The target is an aminobenzoate synthetase component from Wolinella succinogenes. Its binding site combines one face of a helix with a neighbouring strand and several loops.

Target sequence: MMHWQERLNLYGKEGIPCFFLIDYAKHSPCVYPLESLPSEIRFAFGTPLVSLHQSARPLPLEWKKEAIPFEVYHSKVRALQEEIAQGNCYLANLTQPTRFLTQASLGEIYEAASAPFKLLYEGKFVCFSPEPFLEIQGERARTFPMKGTILNAPGAKESLLGNPKELAEHVMVVDLLRNDMGSWAQEVRVDSFREFSLIRTLRGEIWQTSSIVSARAPRWRERLGDILDRMTPAGSITGTPKRRCCEILEHLEEYERGCFTGVAGVFDGESLRSFVLIRYIESSPTGELFYKSGGGITIDSDPFKEYEEMLEKVYVPIF

The starting design, a 65-residue minibinder: LMEEYYEKIKDMTNEQVALYGTERIKQFRKDGYKLTDQDVFLVYAYFMRLHKYGPEKYRELFGDN

In silico complex, binder last:
């Protein structure tokens, strides 16, 4: 049986259009030719304008959340900050599951959600990701690290730009992705640094900052699987340095991420598009739903603010 | 030059180092330099890495080129 990396390398070399899904721990990656994609897997790419038109008649969606106690979360942040203080990592993305209470099925959530990328794996999970991961067209590779948001209000953009904590965290994430790109590509550069995008949500409009890191990747298609292995798990959802942070998080999180914070995407025979699997709801074997979310923790993080931010990510974007 | 910068920033918090980078960028622009987004990022990355590691470890990890 061919390893998922070798299969992706083969499909890249042969120009065979395919779908891939790489779980966080890389225990169960799957790769399928698009022509034989299992019926339980559905995905869609969207743009804000196209998604708005298609979601003009959204399905009703009601939900409640049951968060973990703050005291439980706080102890994990404290333990993580102790590791940071000892120099074992500098930024780590701590995540936790939140019980998501709804009568809607995963399929109904998928249909209702609006996002740049959404993915349904029937009986397992739904994801409506806002975060592009790796895109390659021709010989140009790009990643789109996303860090920093603020509610749209007078002076909001200036407030976010002037926030030194947000700036420091964004720099750390961009630097990590530059290092990841440099391990396999050439002429790595930052094409855009902290560009604003306006995002509509149920709670109103949010400004979001993202950057673009690019590189040249000659003859990348024959190495497609090797590239994806090197780039995963995504640094934006693990931390700096990546390997050490993954080890620390494995101990502290005390739950399995599964496909949450993995990557999924499509090679169409010529180009690659992929997304980080965040904004993610998973079904337990007994049908209970868990919304997985988190945030970046540094030595300067306020545990209660991080807890609130983690829980604010527990929503389904509909339009 | 690296040691001189380090002496200025070694006792700062991460937030203060970020602000220091911002002030350096403002000064470059005032002096007439046109900074690309990559240049801006590299200024911040330089100071944050230098602050974290110190000059000797910085050279070991990232070089002085």
């Amino acid at each position: 049986m061919m390893h998922w990396q070798e299969r992706l390398n083969l499909y890249g070399k042969e120009g065979i259009p395919c779908f891939f899904l790489i779980d966080y721990a890389k225990h169960s990656p799957c790769v399928y030719p698009l022509e034989s994609l299992p019926s339980e897997i559905r995905f869609a790419f969207g743009t804000p304008l196209v998604s708005l038109h298609q979601s003009a008649r959204p399905l009703p969606l009601e939900w409640k959340k049951e968060a973990i106690p703050f005291e439980v979360y706080h102890s994990k942040v404290r333990a993580l900050q102790e590791e940071i203080a000892q120099g074992n990592c500098y930024l780590a993305n701590l995540t936790q599951p939140t019980r998501f209470l709804t009568q809607a099925s995963l399929g109904e959530i998928y249909e209702a959600a609006s996002a740049p990328f959404k993915l349904l794996y029937e009986g397992k999970f739904v994801c409506f990701s806002p975060e592009p991961f790796l895109e390659i067209q021709g010989e140009r590779a790009r990643t789109f690290p996303m860090k920093g948001t603020i509610l749209n209000a007078p002076g909001a953009k200036e407030s976010l730009l002037g926030n030194p904590k947000e700036l420091a965290e964004h720099v750390m994430v961009v630097d990590l992705l530059r290092n990841d790109m440099g391990s396999w590509a050439q002429e790595v550069r930052v094409d855009s640094f902290r560009e604003f995008s306006l995002i509509r949500t149920l709670r109103g409009e949010i400004w979001q900052t993202s950057s673009i890191v690019s590189a040249r990747a000659p003859r990348w298609r024959e190495r497609l699987g090797d590239i994806l292995d090197r780039m995963t798990p995504a640094g934006s959802i693990t931390g700096t340095p990546k390997r050490r942070c993954c080890e620390i998080l494995e101990h502290l999180e005390e739950y399995e991420r599964g496909c949450f914070t993995g990557v999924a995407g499509v090679f169409d025979g010529e180009s690659l598009r992929s997304f980080v699997l965040i904004r993610y709801i998973e079904s337990s074997p007994t049908g209970e739903l868990f919304y997985k979310s988190g945030g970046g923790i540094t030595i300067d993080s306020d545990p209660f603010k991080e807890y609130e931010e983690m829980l604010e990510k527990v929503y389904v974007p509909i339009f | 030059l690296m040691e001189e910068y380090y002496e200025k920033i070694k006792d700062m918090t991460n937030e203060q180092v970020a602000l220091y980078g911002t002030e350096r960028i403002k000064q470059f622009r005032k002096d007439g330099y046109k900074l690309t987004d990559q240049d801006v990022f590299l200024v911040y990355a330089y100071f944050m890495r230098l602050h974290k590691y110190g000059p000797e470890k910085y050279r070991e990890l990232f070089g002085d080129n």

At the site, the target's Leu167, Val171, Val174, Val190 and Phe193 form a hydrophobic patch bordered by Asp175 and Arg178. The binder approaches with its second and third helices. All structures and outcomes here come from computational prediction, not from measurement. Each variant changes the reference, meaning the best binder so far, and is compared with it.

Q: Does L42V strengthen the binder's hold on the target?

A: No, predicted binding gets much weaker. Leu42, in the binder's third helix, only grazes target Arg178, so contacts do not explain why the variant cannot be placed reliably. Valine's lower helix propensity may contribute.

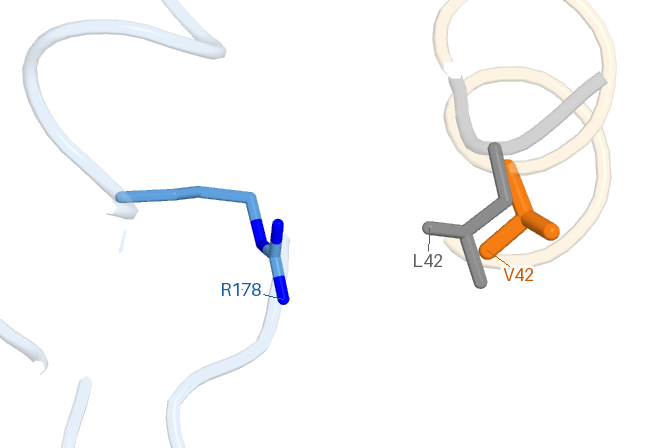
L42V beside target Arg178, with the old side chain gray, the new one orange and target residues blue. The close-ups each come from a single predicted structure, whose polar contacts are dashed; only those that persist from model to model count as bonds in the text.

Q: How does Y44R+K52R bind compared with the reference?

A: It is predicted to bind far more weakly, with no dependable pose. In the reference's third helix, Tyr44 rests on target Leu167, Val171 and Phe193, and Lys52 on target Tyr90. Arginine probably suits the hydrophobic patch poorly, but either change could be responsible.

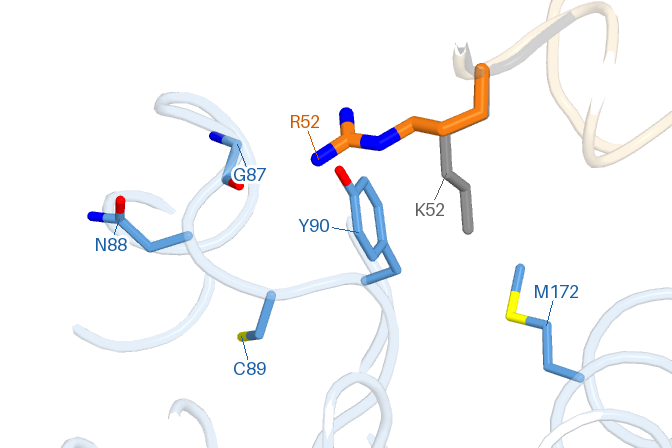
K52R, laid onto the reference pose, near target Tyr90 and Met172.

Q: Should L19Y+F41R be considered a gain-of-binding variant?

A: No, it loses heavily in predicted binding, and its placement is uncertain. Binder Leu19, in the second helix, normally meets target Pro164. Binder Phe41, in the third, nestles among target Val171, Val174, Asp175, Arg178, Val190 and Phe193. This pair alone cannot separate the two effects.

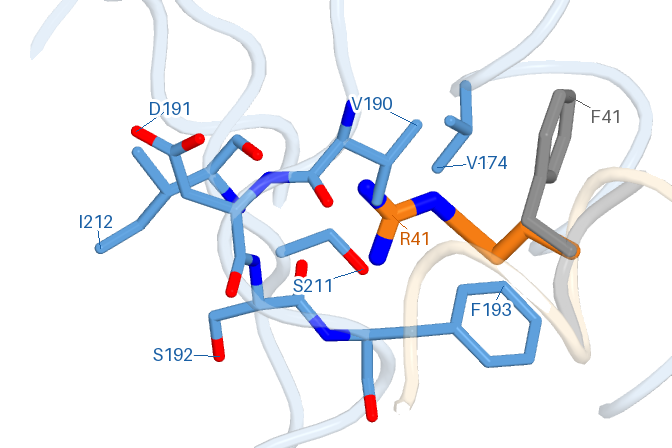
F41R, laid onto the reference pose, near target Val174, Val190 and Phe193.

Q: Is F41R alone a help, a hindrance, or neither?

A: A large predicted hindrance, again without a trustworthy pose. This change is therefore damaging even with binder Leu19 intact. It likely puts a charge where the phenyl ring filled a mostly nonpolar hollow, close to the target's positive Arg178.

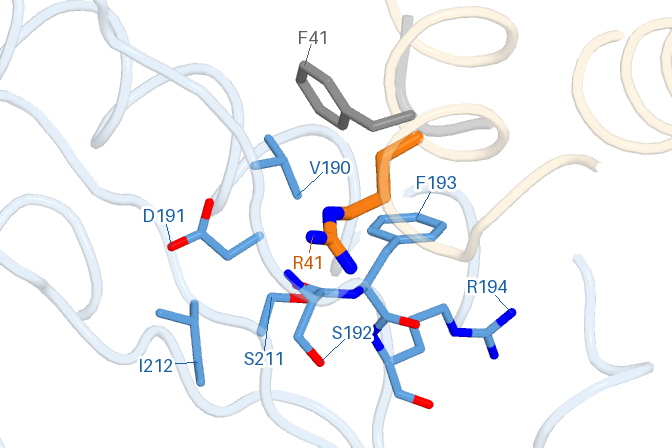
F41R, laid onto the reference pose, near target Val190, Ser192 and Phe193.

Q: Does K52G tighten the binder's grip?

A: No, modelled binding weakens sharply, and no clear binding mode emerges. Glycine removes the side chain that lay against target Tyr90 and may also loosen the binder's third helix.

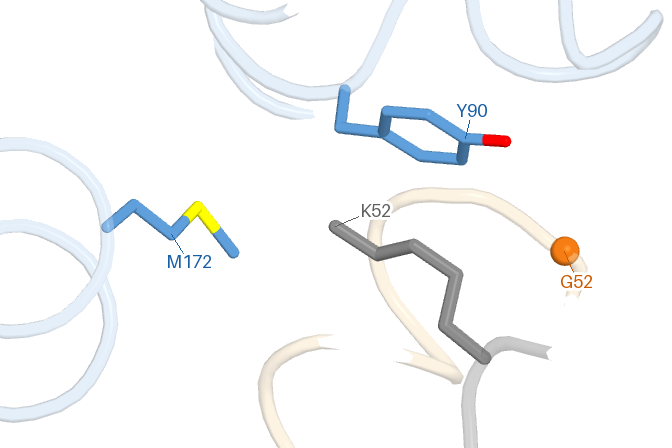
K52G, laid onto the reference pose, with target Tyr90 and Met172.

Q: How does D37L+F41S compare with the reference?

A: It is expected to bind far more weakly and cannot be positioned with confidence. Binder Asp37, in the third helix, normally contacts target Ser192 and Phe193, hydrogen-bonding to the latter's backbone. Leucine's side chain cannot make that bond, and serine offers little of phenylalanine's nonpolar bulk. Both losses may matter.

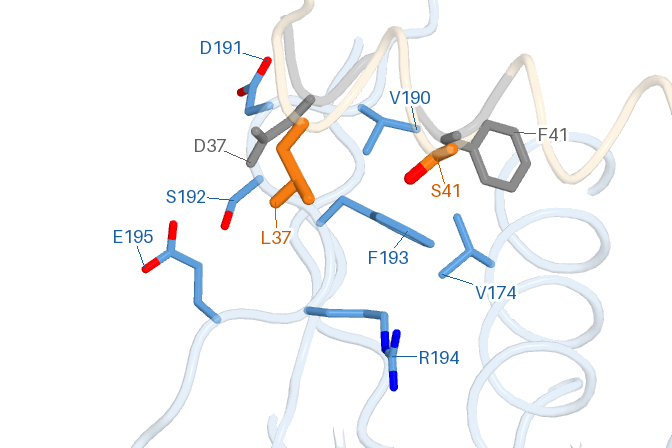
D37L+F41S, laid onto the reference pose, with target Val190, Ser192 and Phe193.

Q: Does V40Y+F41D count as a gain in binding?

A: No, the predicted loss is large, and the pose is unresolved. Binder Val40 and Phe41 both lean on target Phe193 in the reference. Tyrosine might crowd that spot, while aspartate would be costly to bury among hydrophobic side chains.

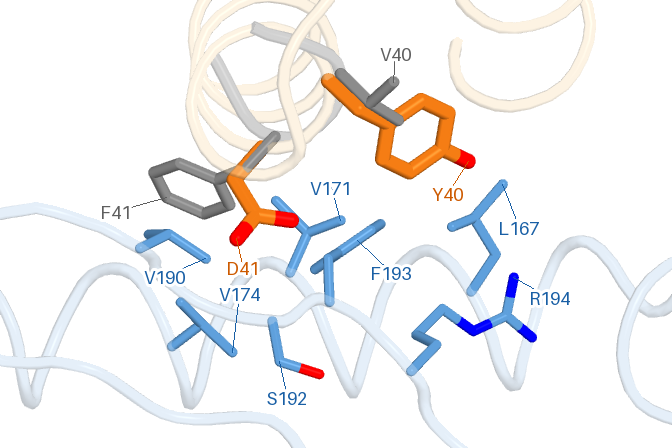
V40Y+F41D, laid onto the reference pose, with target Val171, Val190 and Phe193.

Q: What is the verdict on F41A: help, hindrance, or neither?

A: A severe hindrance in the prediction, leaving no convincing pose. Alanine is uncharged and comfortable in helices, so losing the ring's packing against the target's valines and Phe193 appears to be enough.

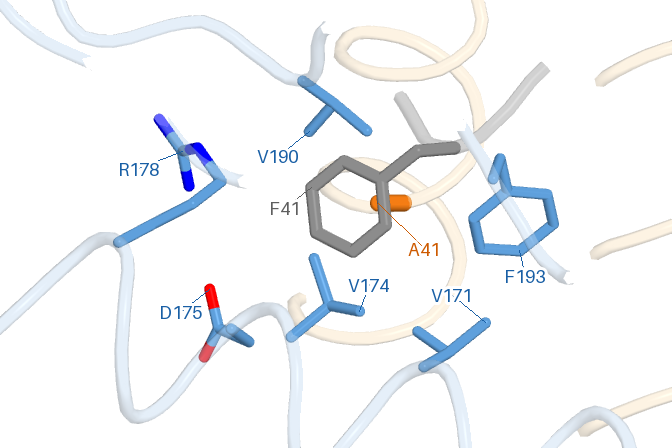
F41A among target Val171, Val174, Val190 and Phe193.

Q: Does K52Q strengthen the hold on the target?

A: Yes, predicted binding strengthens greatly, and this becomes the reference. Glutamine only brushes target Tyr90, where lysine packed, so closer contact there is not the explanation. Elsewhere, binder Glu15 no longer sits near the like-charged target Asp300. Given glycine's result, position 52 may benefit from shedding its charge while keeping a helix-friendly side chain.

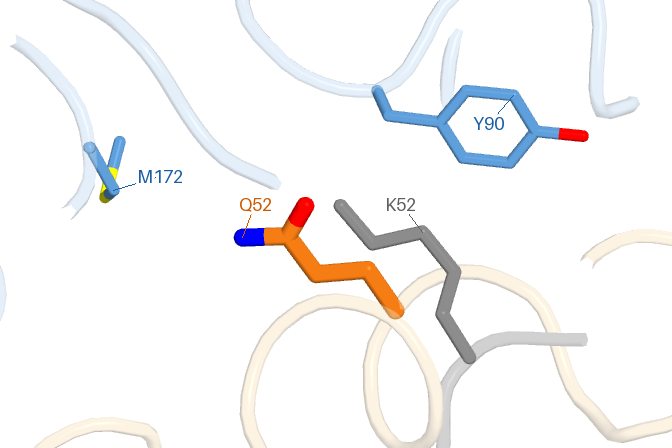
K52Q with target Tyr90 and Met172.

Q: How does D37R bind relative to this reference?

A: Much more weakly, by prediction. Arginine merely skims target Asp191, Ser192, Phe193 and Glu195. Aspartate's hydrogen bond to the target backbone disappears, as does binder Gln38's packing on target Val190. Nearby opposite charges apparently cannot replace a short, well-placed hydrogen bond.

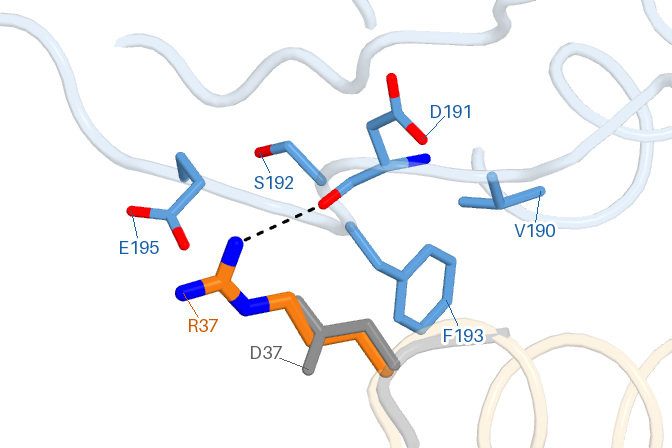
D37R with target Asp191, Ser192, Phe193 and Glu195.

Q: Is L19G+Y44W a gain-of-binding variant?

A: No, computed binding falls steeply. Tryptophan keeps tyrosine's three target partners, but glycine gives up target Pro164. Binder Gln38, Val40 and Met48 also lose their packing on target Val190, Phe193 and Met172, respectively. The larger ring or a more flexible second helix could be unsettling the fit.

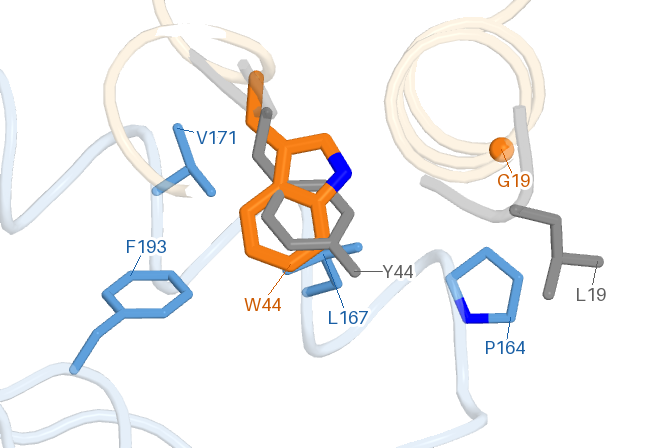
L19G+Y44W with target Pro164, Leu167, Val171 and Phe193.

Q: Would you call F41I a help, a hindrance, or neither?

A: A major hindrance to predicted binding. Isoleucine still reaches the target's three valines and Phe193, but not Asp175 or Arg178, and binder Gln38 stops packing on target Val190. New contacts elsewhere, including a hydrogen bond from binder Arg49 to target Asn179, do not compensate. Hydrophobicity seems insufficient without the ring's reach and shape.

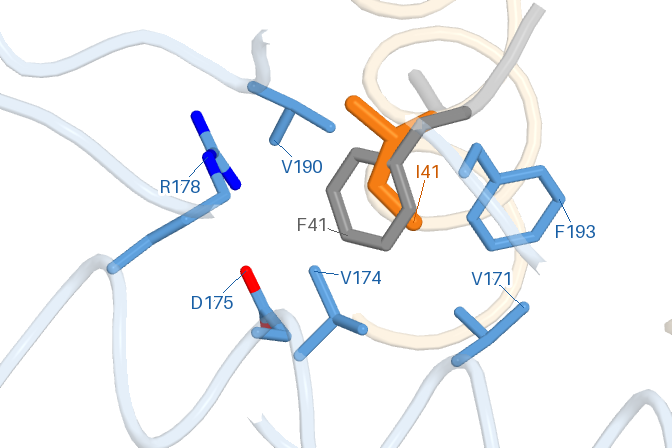
F41I with target Val171, Val174, Asp175, Arg178, Val190 and Phe193.

Q: Does N14P give the binder a firmer hold?

A: Yes, predicted binding strengthens, and N14P joins K52Q in the reference. Asn14, at the start of the binder's second helix, scarcely reached target Ala168, Thr298 and Asp300. Proline sits against target Tyr90 and Ile299, while binder Thr13 now contacts target Ile299 and hydrogen-bonds to Asp300. Proline is well tolerated in a helix's first turn, and its rigid, nonpolar ring may steady this edge.

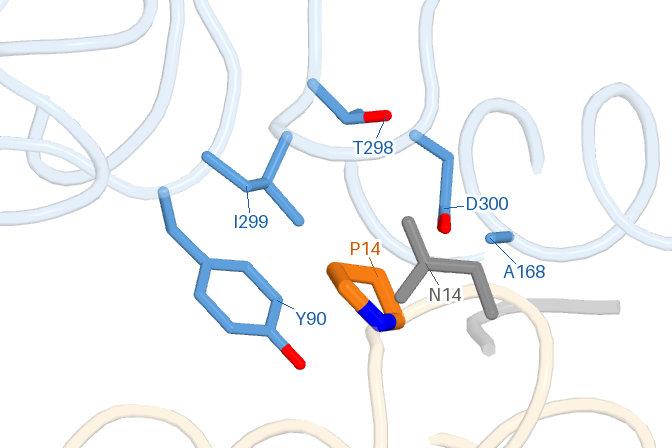
N14P with target Tyr90, Ile299 and Asp300.

Q: How does D37E+R49P measure up to the reference?

A: It is modelled as binding far more weakly, with no reliable placement. Glutamate's extra length may spoil the hydrogen bond to target Phe193. Proline removes binder Arg49's salt bridge with target Asp175 and probably distorts the third helix. Neither change is tested alone.

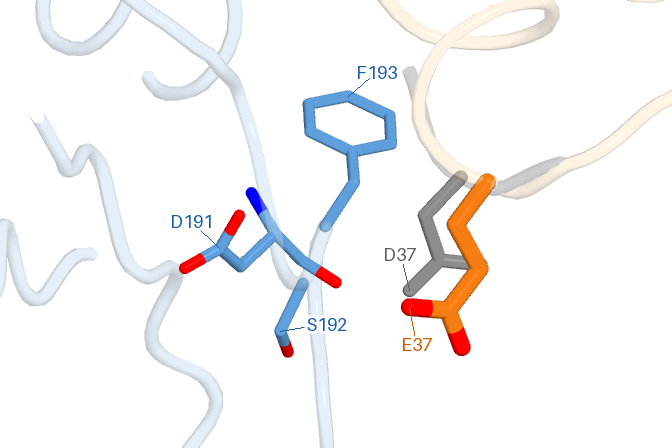
D37E, laid onto the reference pose, with target Asp191, Ser192 and Phe193.

Q: Should we class D37R+F41W as gaining binding?

A: No, predicted binding drops greatly, and the pose is uncertain. D37R already fares badly alone. Tryptophan may overfill the hollow occupied by binder Phe41, but this pair cannot establish that.

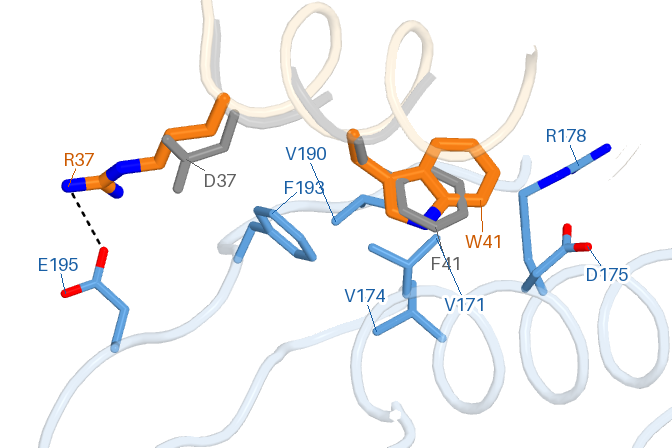
D37R+F41W with target Val174, Val190, Phe193 and Glu195.

Q: Your verdict on E15S+F28L: help, hindrance, or neither?

A: A help to predicted binding, and both changes are kept. In the current reference, binder Glu15 again lies near target Asp300, making a backbone hydrogen bond despite their like charges. Serine keeps that bond, adds another and removes the repulsion, though packing on target Lys165 and Asp300 is lost, as is binder Met48's on target Met172. Binder position 28, in the second helix, has no consistent target contact with either residue. E15S is the likelier contributor, but no variant isolates it.

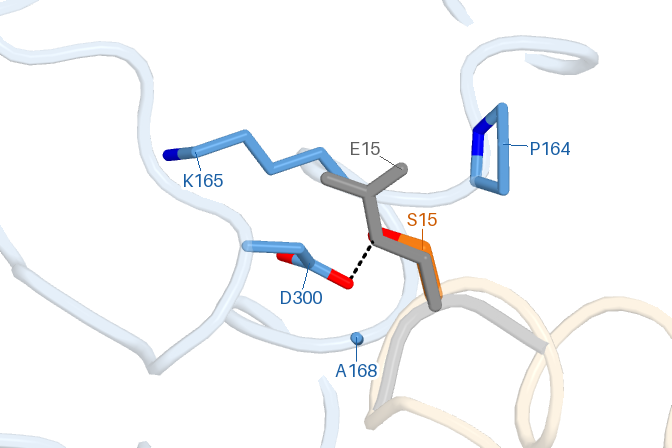
E15S with target Pro164, Lys165, Ala168 and Asp300.

The best design overall carries N14P+E15S+F28L+K52Q. It is predicted to bind far better than the start, with a confidently modelled interface.

Its sequence: LMEEYYEKIKDMTPSQVALYGTERIKQLRKDGYKLTDQDVFLVYAYFMRLHQYGPEKYRELFGDN

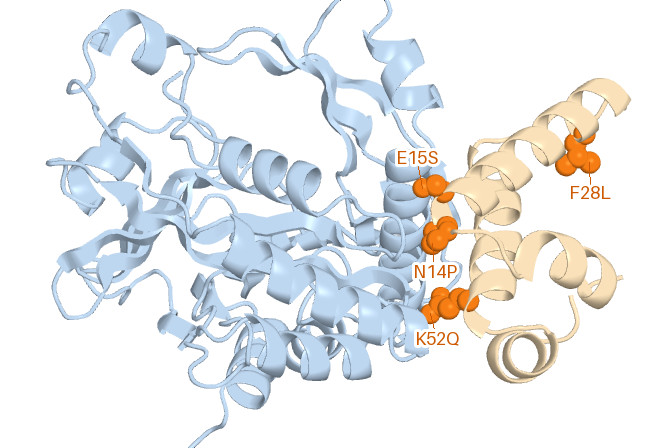
The final complex, with the target pale blue, the binder pale orange and side chains that differ from the start as orange spheres.

So what does this target want? The predictions favor a helix presenting Phe41 to the hydrophobic patch, supported by Val40 and Tyr44. Around that core, the best binder keeps Asp37 and Gln38 hydrogen-bonded to the target backbone, Arg49 paired with target Asp175, and leucines at 19 and 42.

At the edge, the predictions favor neutral glutamine at binder position 52, which in the final model contacts target Tyr90 and hydrogen-bonds to Thr240. They also favor proline at binder position 14 and probably a small hydrogen-bond donor at 15, facing target Asp300. They argue against charged, small or branched replacements for binder Phe41, and against arginine at 37, valine at 42 or glycine at 52.